Scientist: The target is a bacterial DUF3783 domain-containing protein: MKERIVCFALGLSGEDMEKGRASFYGLNREIRLDVVAVTEDMLDAQVGKILDGVTAGFEPNNTGKQQSGATALPPDLNQYRVVMVNTMEREQVLQVMRSFKAVLRDPQELIFAVITDTARTWTFGDYIGHLGREHEHMKSRNPG

The starting design is a 63-residue minibinder: MTFEEELEKIKEEYRSTKYSQENMVLFKFDLYILAKKYGGNDKYKKEAEEAFDEVKEEKLKNQ

The predicted pose of the binder on its target:
């Protein structure tokens, strides 16, 4: 049966997510890549809990309350484009990164992460904030 | 091989790679898989995280 992997995307439009998903299919036709948007209502949720729900066939906001007014991210996070991939296969990690970088603008500004067991214990907000701070720290070390 | 011996091999491999986001993501992945290979307990997870931070810090100092 066809294997499936999930990735979470923050700061990507629906068009950008579809471009990335389609690009991934061009590299790996045997795997279904599900790209799930990280919305404001997910920021206080644990990564692992949302991932388990999506893996079991639930959408983050299709089983309970709809946060229809939460289409915009907080200002401290809305500057980032983050892709978090859940897989146990090294080649799939590489394929996800290359797939999105090939079709989205400013690919070196994209932030990628693997969802480790430790990452599962974080909330989305805390983990993405951490990734963003690491990204900014690296940029700020330019010689002045 | 023990966990610690495999950990050191992975660290040495990534010490020699070009500093790039792709390599650091793959490094994190390889460390994660190693910890899971040995049962994934908190000890191995912490050692893997420390190994990642150690090599990352070395690369940032050399950038």
């Amino acid at each position: 049966m066809k294997e499936r992997i999930v990735c979470f995307a923050l700061g990507l439009s629906g068009e950008d997510m579809e471009k990335g998903r389609a690009s991934f299919y061009g590299l790996n036709r045997e795997i279904r890549l599900d790209v799930v948007a990280v919305t404001e209502d997910m920021l206080d949720a644990q990564v692992g809990k949302i991932l388990d729900g999506v893996t079991a066939g639930f959408e983050p906001n299709n089983t309970g309350k709809q946060q229809s007014g939460a289409t915009a991210l907080p200002p401290d996070l809305n500057q980032y484009r983050v892709v978090m991939v859940n897989t146990m296969e090294r080649e799939q990690v590489l394929q996800v990164m290359r797939s999105f970088k090939a079709v989205l603008r400013d690919p070196q500004e994209l932030i990628f992460a693997v969802i480790t067991d430790t990452a599962r214990t974080w909330t989305f907000g805390d983990y993405i904030g951490h990734l963003g701070r690491e990204h900014e720290h690296m940029k700020s070390r330019n010689p002045g | 091989m023990t966990f610690e011996e495999e950990l050191e091999k992975i660290k040495e491999e990534y010490r020699s790679t070009k500093y790039s986001q792709e390599n650091m993501v793959l490094f994190k992945f390889d460390l994660y898989i190693l910890a899971k290979k040995y049962g994934g307990n908190d000890k191995y997870k912490k050692e893997a995280e420390e190994a990642f931070d150690e090599v990352k810090e070395e690369k940032l100092k050399n950038q």

Where do they meet?

Colleague: Structures and effects alike are computed, not measured, and come from comparing predicted interfaces. The binder's second helix lies across the target's Met88, Val93, Met97, Phe112 and Val114, a nonpolar patch bordered by Arg90, Arg98, Lys101 and Asp117. Its third helix reaches the target's Thr118 and Glu134. Every residue we discuss numbered above 63 is the target's. Each round mutates the parent, the best design so far.

Scientist: Is E22M with F29K predicted to gain affinity?

Colleague: No, predicted affinity falls sharply. In the parent, Phe29 nestles among the target's Met88, Glu89, Arg90, Val93 and Val114, while Glu22 forms salt bridges with Arg98 and Lys101. The variant has no reliable docked structure. Putting a charge in a largely nonpolar site and removing salt bridges could both hurt.

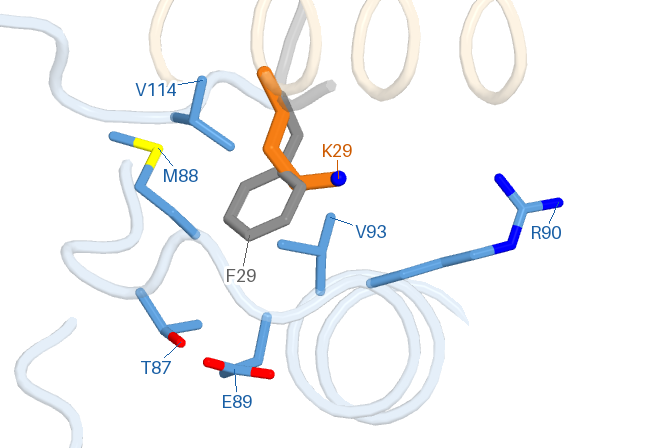
F29K near the target's Met88, Arg90, Val93 and Val114, with the old side chain gray, the new one orange and target residues blue. Here and below, any dashes link polar atoms that lie close in one sampled model; the text goes by what most predictions agree on, which may be fewer bonds.

Scientist: Will the target be bound less tightly after D30Y, Y32K and L60E?

Colleague: Yes, much less tightly in the prediction. Tyr30 trades aspartate's salt bridge with the target's Arg90 for a hydrogen bond. Lys32 finds new hydrogen bonds but gives up tyrosine's bond to Asp117, and Glu60 rests against His137. The binder's Tyr14 and Leu26 also lose Arg90, so disruption there may contribute.

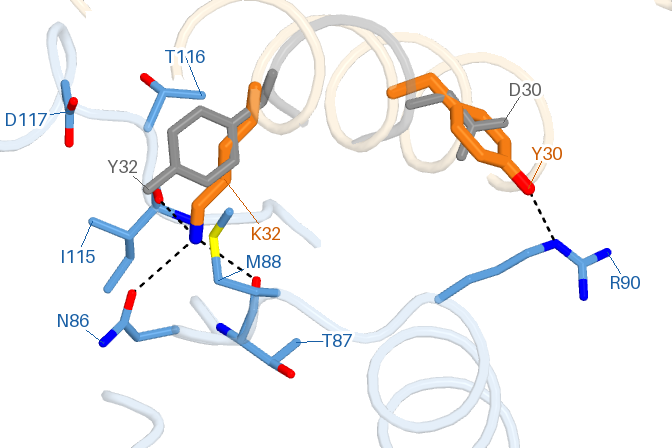
Y32K and D30Y with the target's Met88, Arg90, Thr116 and Asp117.

Scientist: True or false: L26T, D30G and L60A would cost the binder some binding.

Colleague: True, a large loss is predicted, and no convincing complex emerges. Leu26 covers the target's Arg90 and Met97 in the parent, and threonine is smaller and more polar. Glycine removes the Asp30 salt bridge and tends to loosen helices. Leu60 only grazes Arg141, making it the least likely cause.

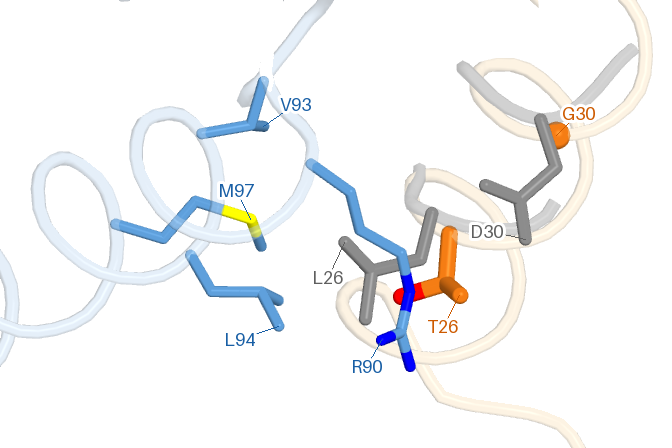
L26T and D30G with the target's Arg90, Val93, Leu94 and Met97.

Scientist: What is the predicted binding consequence of K28M with Y32P?

Colleague: Decline, and a steep one. The parent's Lys28 lies against the target's Val114 and Thr116, and Tyr32 against Met88, Thr116 and Asp117. The variant's placement is uncertain. Proline cannot donate a backbone hydrogen bond, so it may distort the main binding helix, though K28M could contribute too.

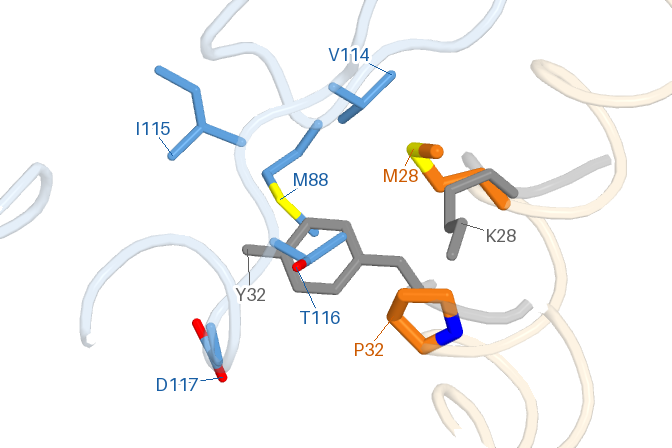
Y32P and K28M with the target's Met88, Val114, Thr116 and Asp117.

Scientist: Where does Y32H with L60K land relative to the parent?

Colleague: On par in predicted binding. His32 keeps only the contact with the target's Thr116. Lys60, on the third helix, gains a salt bridge with Glu134, packing against His137 and a backbone hydrogen bond to Arg141. The gains may offset the losses. The starting design stays the parent.

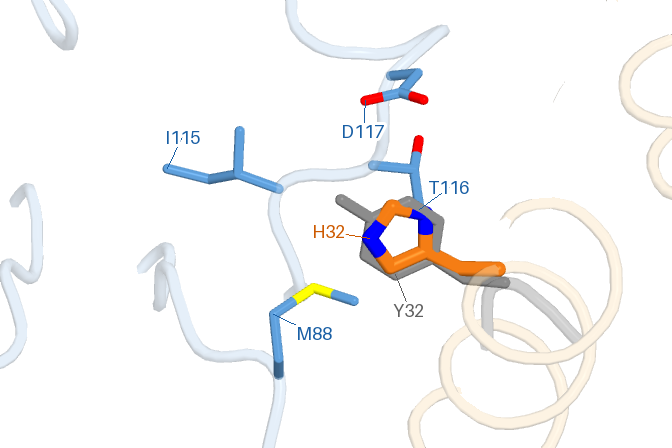
Y32H with the target's Met88, Thr116 and Asp117.

Scientist: Do Y19F and D30Y together raise predicted affinity?

Colleague: No, they greatly reduce it, leaving no dependable binding pose. Tyr19, in a binder loop, touches the target's Met138, and phenylalanine removes only its hydroxyl. I suspect D30Y more, since it again breaks the salt bridge with Arg90, but neither mutation is isolated.

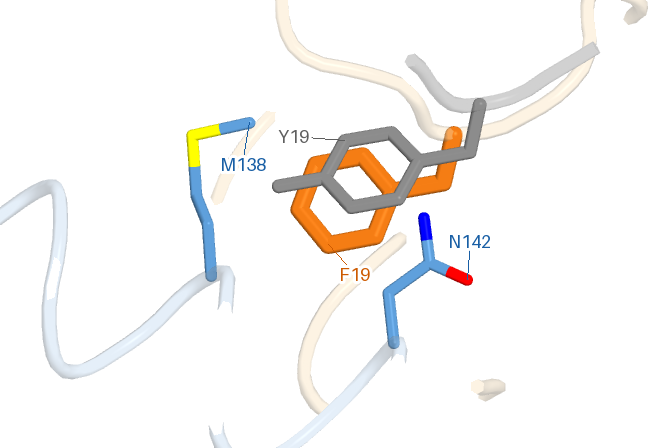
Y19F with the target's Met138 and Asn142.

Scientist: Is binding expected to be weaker after Y32Q and E49Y?

Colleague: Yes, the predicted binding is far weaker. Gln32 keeps the target's Thr116 and bonds to the backbone of Asp117, but loses Met88. Tyr49 only brushes Thr118, where glutamate makes a hydrogen bond. These modest changes don't fully explain so large a drop.

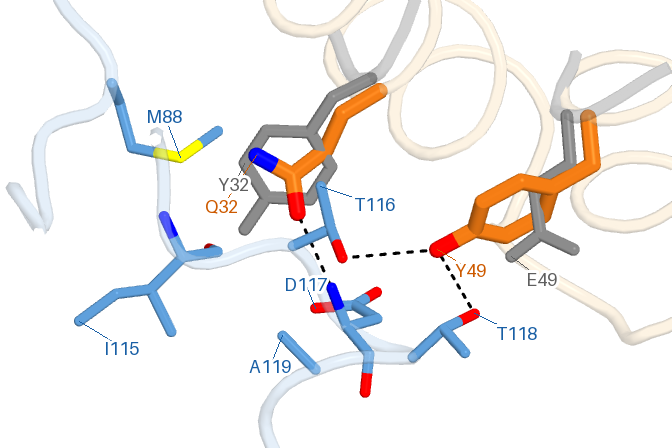
Y32Q and E49Y with the target's Met88, Thr116, Asp117 and Thr118.

Scientist: True or false: I33F with K45Y would sacrifice some binding.

Colleague: True, much of the predicted binding is lost. Phe33 meets the target's Met88 as isoleucine does, while Tyr45 replaces a salt bridge to Asp117 with a hydrogen bond. Farther away, the binder's Tyr19 leaves Met138 and Gln21 loses its bond to the Phe112 backbone. The two rings may shift how the binder sits.

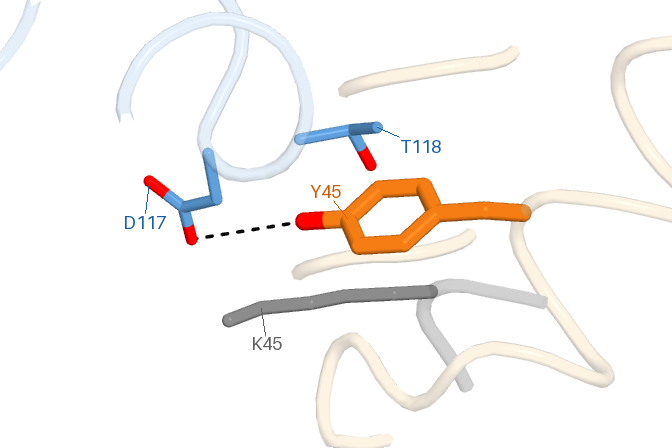
K45Y with the target's Asp117 and Thr118.

Scientist: Give me a verdict on the predicted effect of Y32E with E49F.

Colleague: Decline. Glu32 bonds to the backbone of the target's Asp117, but brings a negative charge close to that acidic side chain and loses Met88. Phe49 makes no lasting contact, so the hydrogen bond to Thr118 goes. Repulsion and lost contacts are both plausible causes.

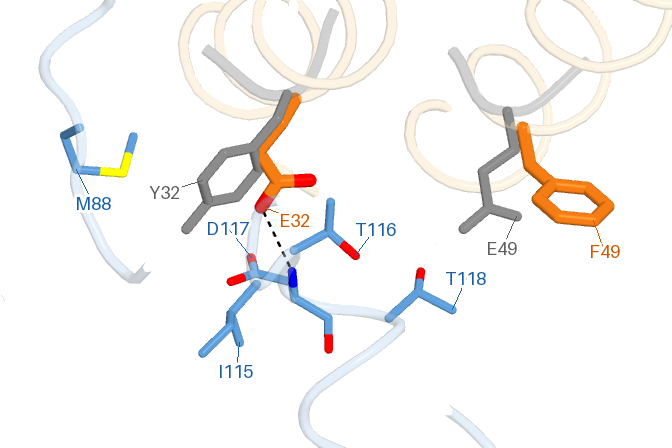
Y32E and E49F with the target's Met88, Thr116, Asp117 and Thr118.

Scientist: How does Y19F with D53Y compare with the parent?

Colleague: It lands above it in predicted binding and becomes the new parent. Phe19 still packs against the target's Met138. Asp53, on the third helix, has no stable partner, whereas the longer tyrosine hydrogen-bonds to His130 and Glu134. Those bonds may explain the gain, though the mutations come together. Phe19 being acceptable here also casts more suspicion on D30Y earlier.

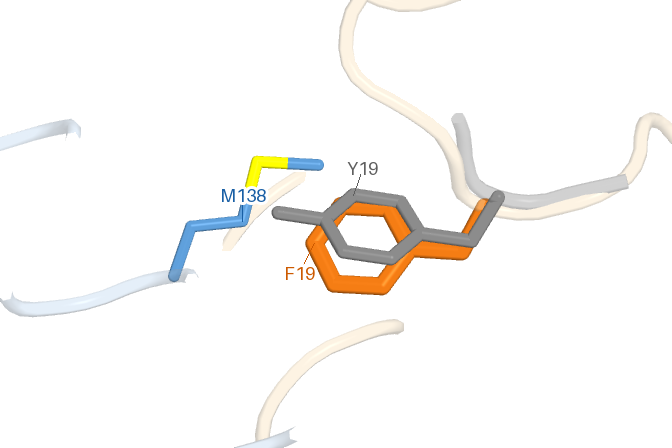
Y19F with the target's Met138.

Scientist: Do Q21G, E49D and E50K make a gain-of-affinity variant?

Colleague: No, predicted affinity is about the same, so the parent stays. Gly21 gives up glutamine's hydrogen bonds to the target's Leu110 and Phe112 backbone. Positions 49 and 50 have no firm contact before or after. The contacts don't explain why losing those bonds costs so little.

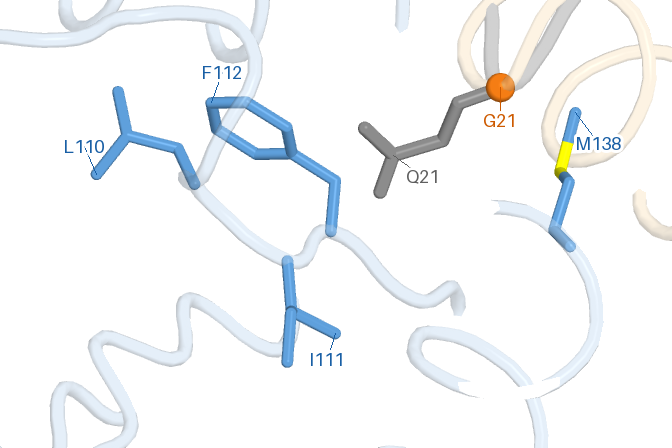
Q21G with the target's Leu110, Ile111, Phe112 and Met138.

Scientist: Will the target be held less tightly after L26I, I33V and K56E?

Colleague: Yes, less tightly by prediction. Ile26 adds the target's Leu94 to leucine's contacts, but the shorter Val33 hardly reaches Met88, and reversing the charge at 56 removes a salt bridge with Glu134. The binder's Lys28 leaves Val114 and Thr116 and pairs with Glu134, while Glu13 replaces Tyr14 at Arg90. The new contacts apparently don't cover the losses.

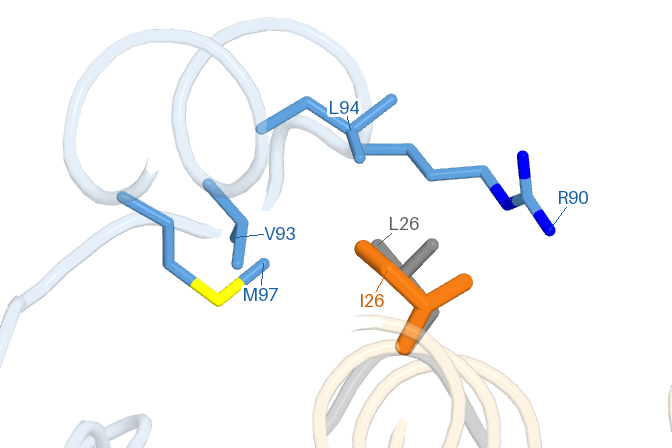
L26I with the target's Arg90, Val93, Leu94 and Met97.

Scientist: True or false: E22I, V25I and K36Q would cost some binding.

Colleague: True, and the predicted loss is large. Ile22 keeps the target's Met97 but cannot pair with Arg98. Gln36 has only a hydrogen bond to Asp117, where lysine has a salt bridge and contact with Met88. Ile25 retains Met97 and Phe112, though Lys28 again leaves Val114 and Thr116. Neutralizing charges at both ends of the helix is a likely cause.

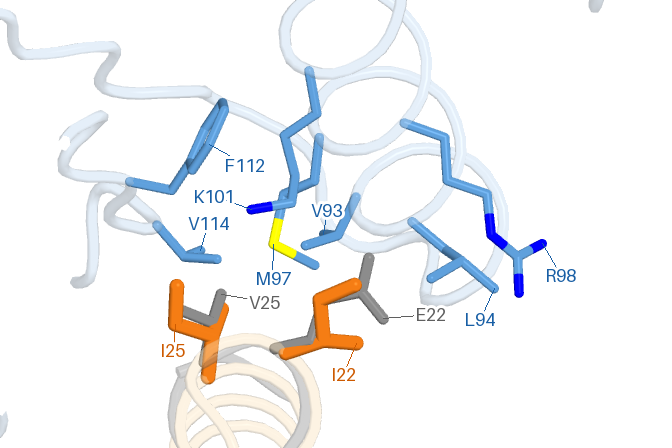
V25I and E22I with the target's Met97, Arg98, Lys101 and Phe112.

Scientist: What change in binding is predicted for K36R with K61A?

Colleague: None, or nearly so, and the parent stands. Arg36 preserves both of lysine's roles, lying against the target's Met88 and pairing with Asp117. Lys61 has no consistent contact, and alanine just skims Arg141. Either long, positive side chain seems to suit position 36.

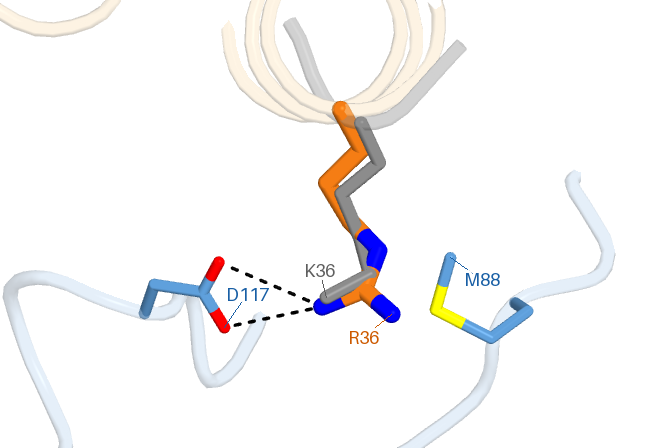
K36R with the target's Met88 and Asp117.

Scientist: Where do Y32N, K36R and L60K together land?

Colleague: Above the parent in predicted binding, so all three carry forward. Asn32 loses the target's Met88 but keeps Thr116 and bonds to the Asp117 backbone. Arg36 retains its salt bridge and now also packs against Asp117. Lys60 exchanges leucine's contact with Arg141 for hydrogen bonds to the His137 and Ser140 backbone, and the binder's Glu57 gains a bond to His137. Firmer anchoring of the third helix may help, but no single mutation can take the credit.

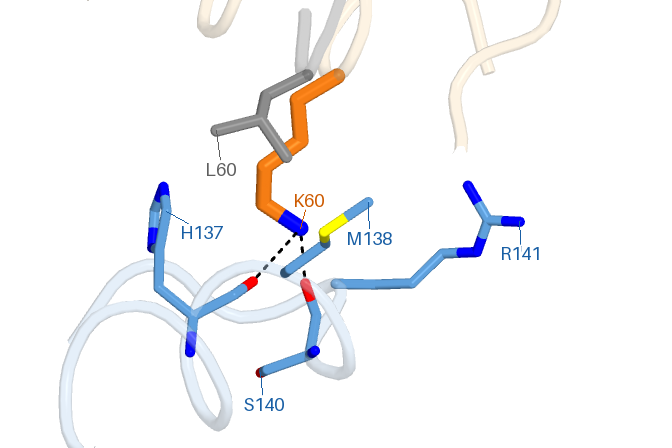
L60K with the target's His137, Met138, Ser140 and Arg141.

Scientist: Are N32W, A35V and K56R predicted to improve affinity?

Colleague: No, predicted affinity is essentially unchanged, and the parent is kept. Trp32 spreads over the target's Met88, Val114 and Thr116 and bonds to Asp117. Arg56 keeps the Glu134 salt bridge and adds His137 and Met138, while position 35 still has no steady contact. However, the binder's Leu26 loses Val93 and Leu94, so the extra bulk may merely redistribute the packing.

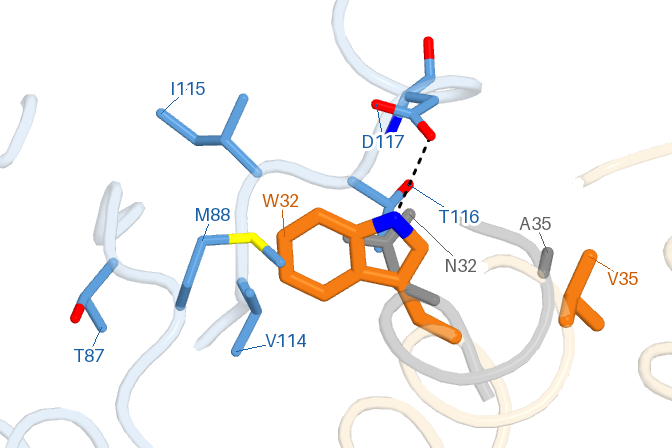
N32W and A35V with the target's Met88, Val114, Thr116 and Asp117.

Scientist: Which design is best overall?

Colleague: The one carrying Y19F, Y32N, K36R, D53Y and L60K, which has a confidently modelled interface and better predicted binding than the start: MTFEEELEKIKEEYRSTKFSQENMVLFKFDLNILARKYGGNDKYKKEAEEAFYEVKEEKKKNQ

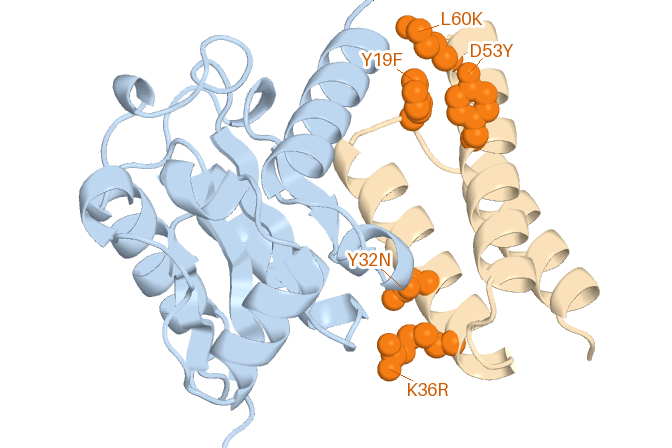
The whole final complex, with the target pale blue, the binder pale orange and side chains that differ from the start as orange spheres.

Scientist: So what does this target want from a binder?

Colleague: The predictions favor a helix that lays nonpolar Val25, Leu26, Phe29 and Ile33 over the target's Met88, Val93, Met97, Phe112 and Val114, with Lys28 against Val114 and Thr116. Around that core they favor complementary charges: Glu22 for Arg98, Asp30 for Arg90, and lysine or arginine at 36 for Asp117 and at 56 for Glu134.

At the edges, the favored design puts an aromatic ring at 19 against the target's Met138 and polar Glu57 and Lys60 near His137. Tyr53 arrives with a predicted gain, though its hydrogen bonds are not evident in the final model. Position 32 can be small and polar or aromatic, depending on the accompanying mutations.

Since mutations always come in groups, these lessons are inferences. The predictions argue against a charge at 29, proline or glycine in the middle of the binding helix, an acid beside the target's Asp117, smaller side chains in the core, and giving up the salt bridges that flank it.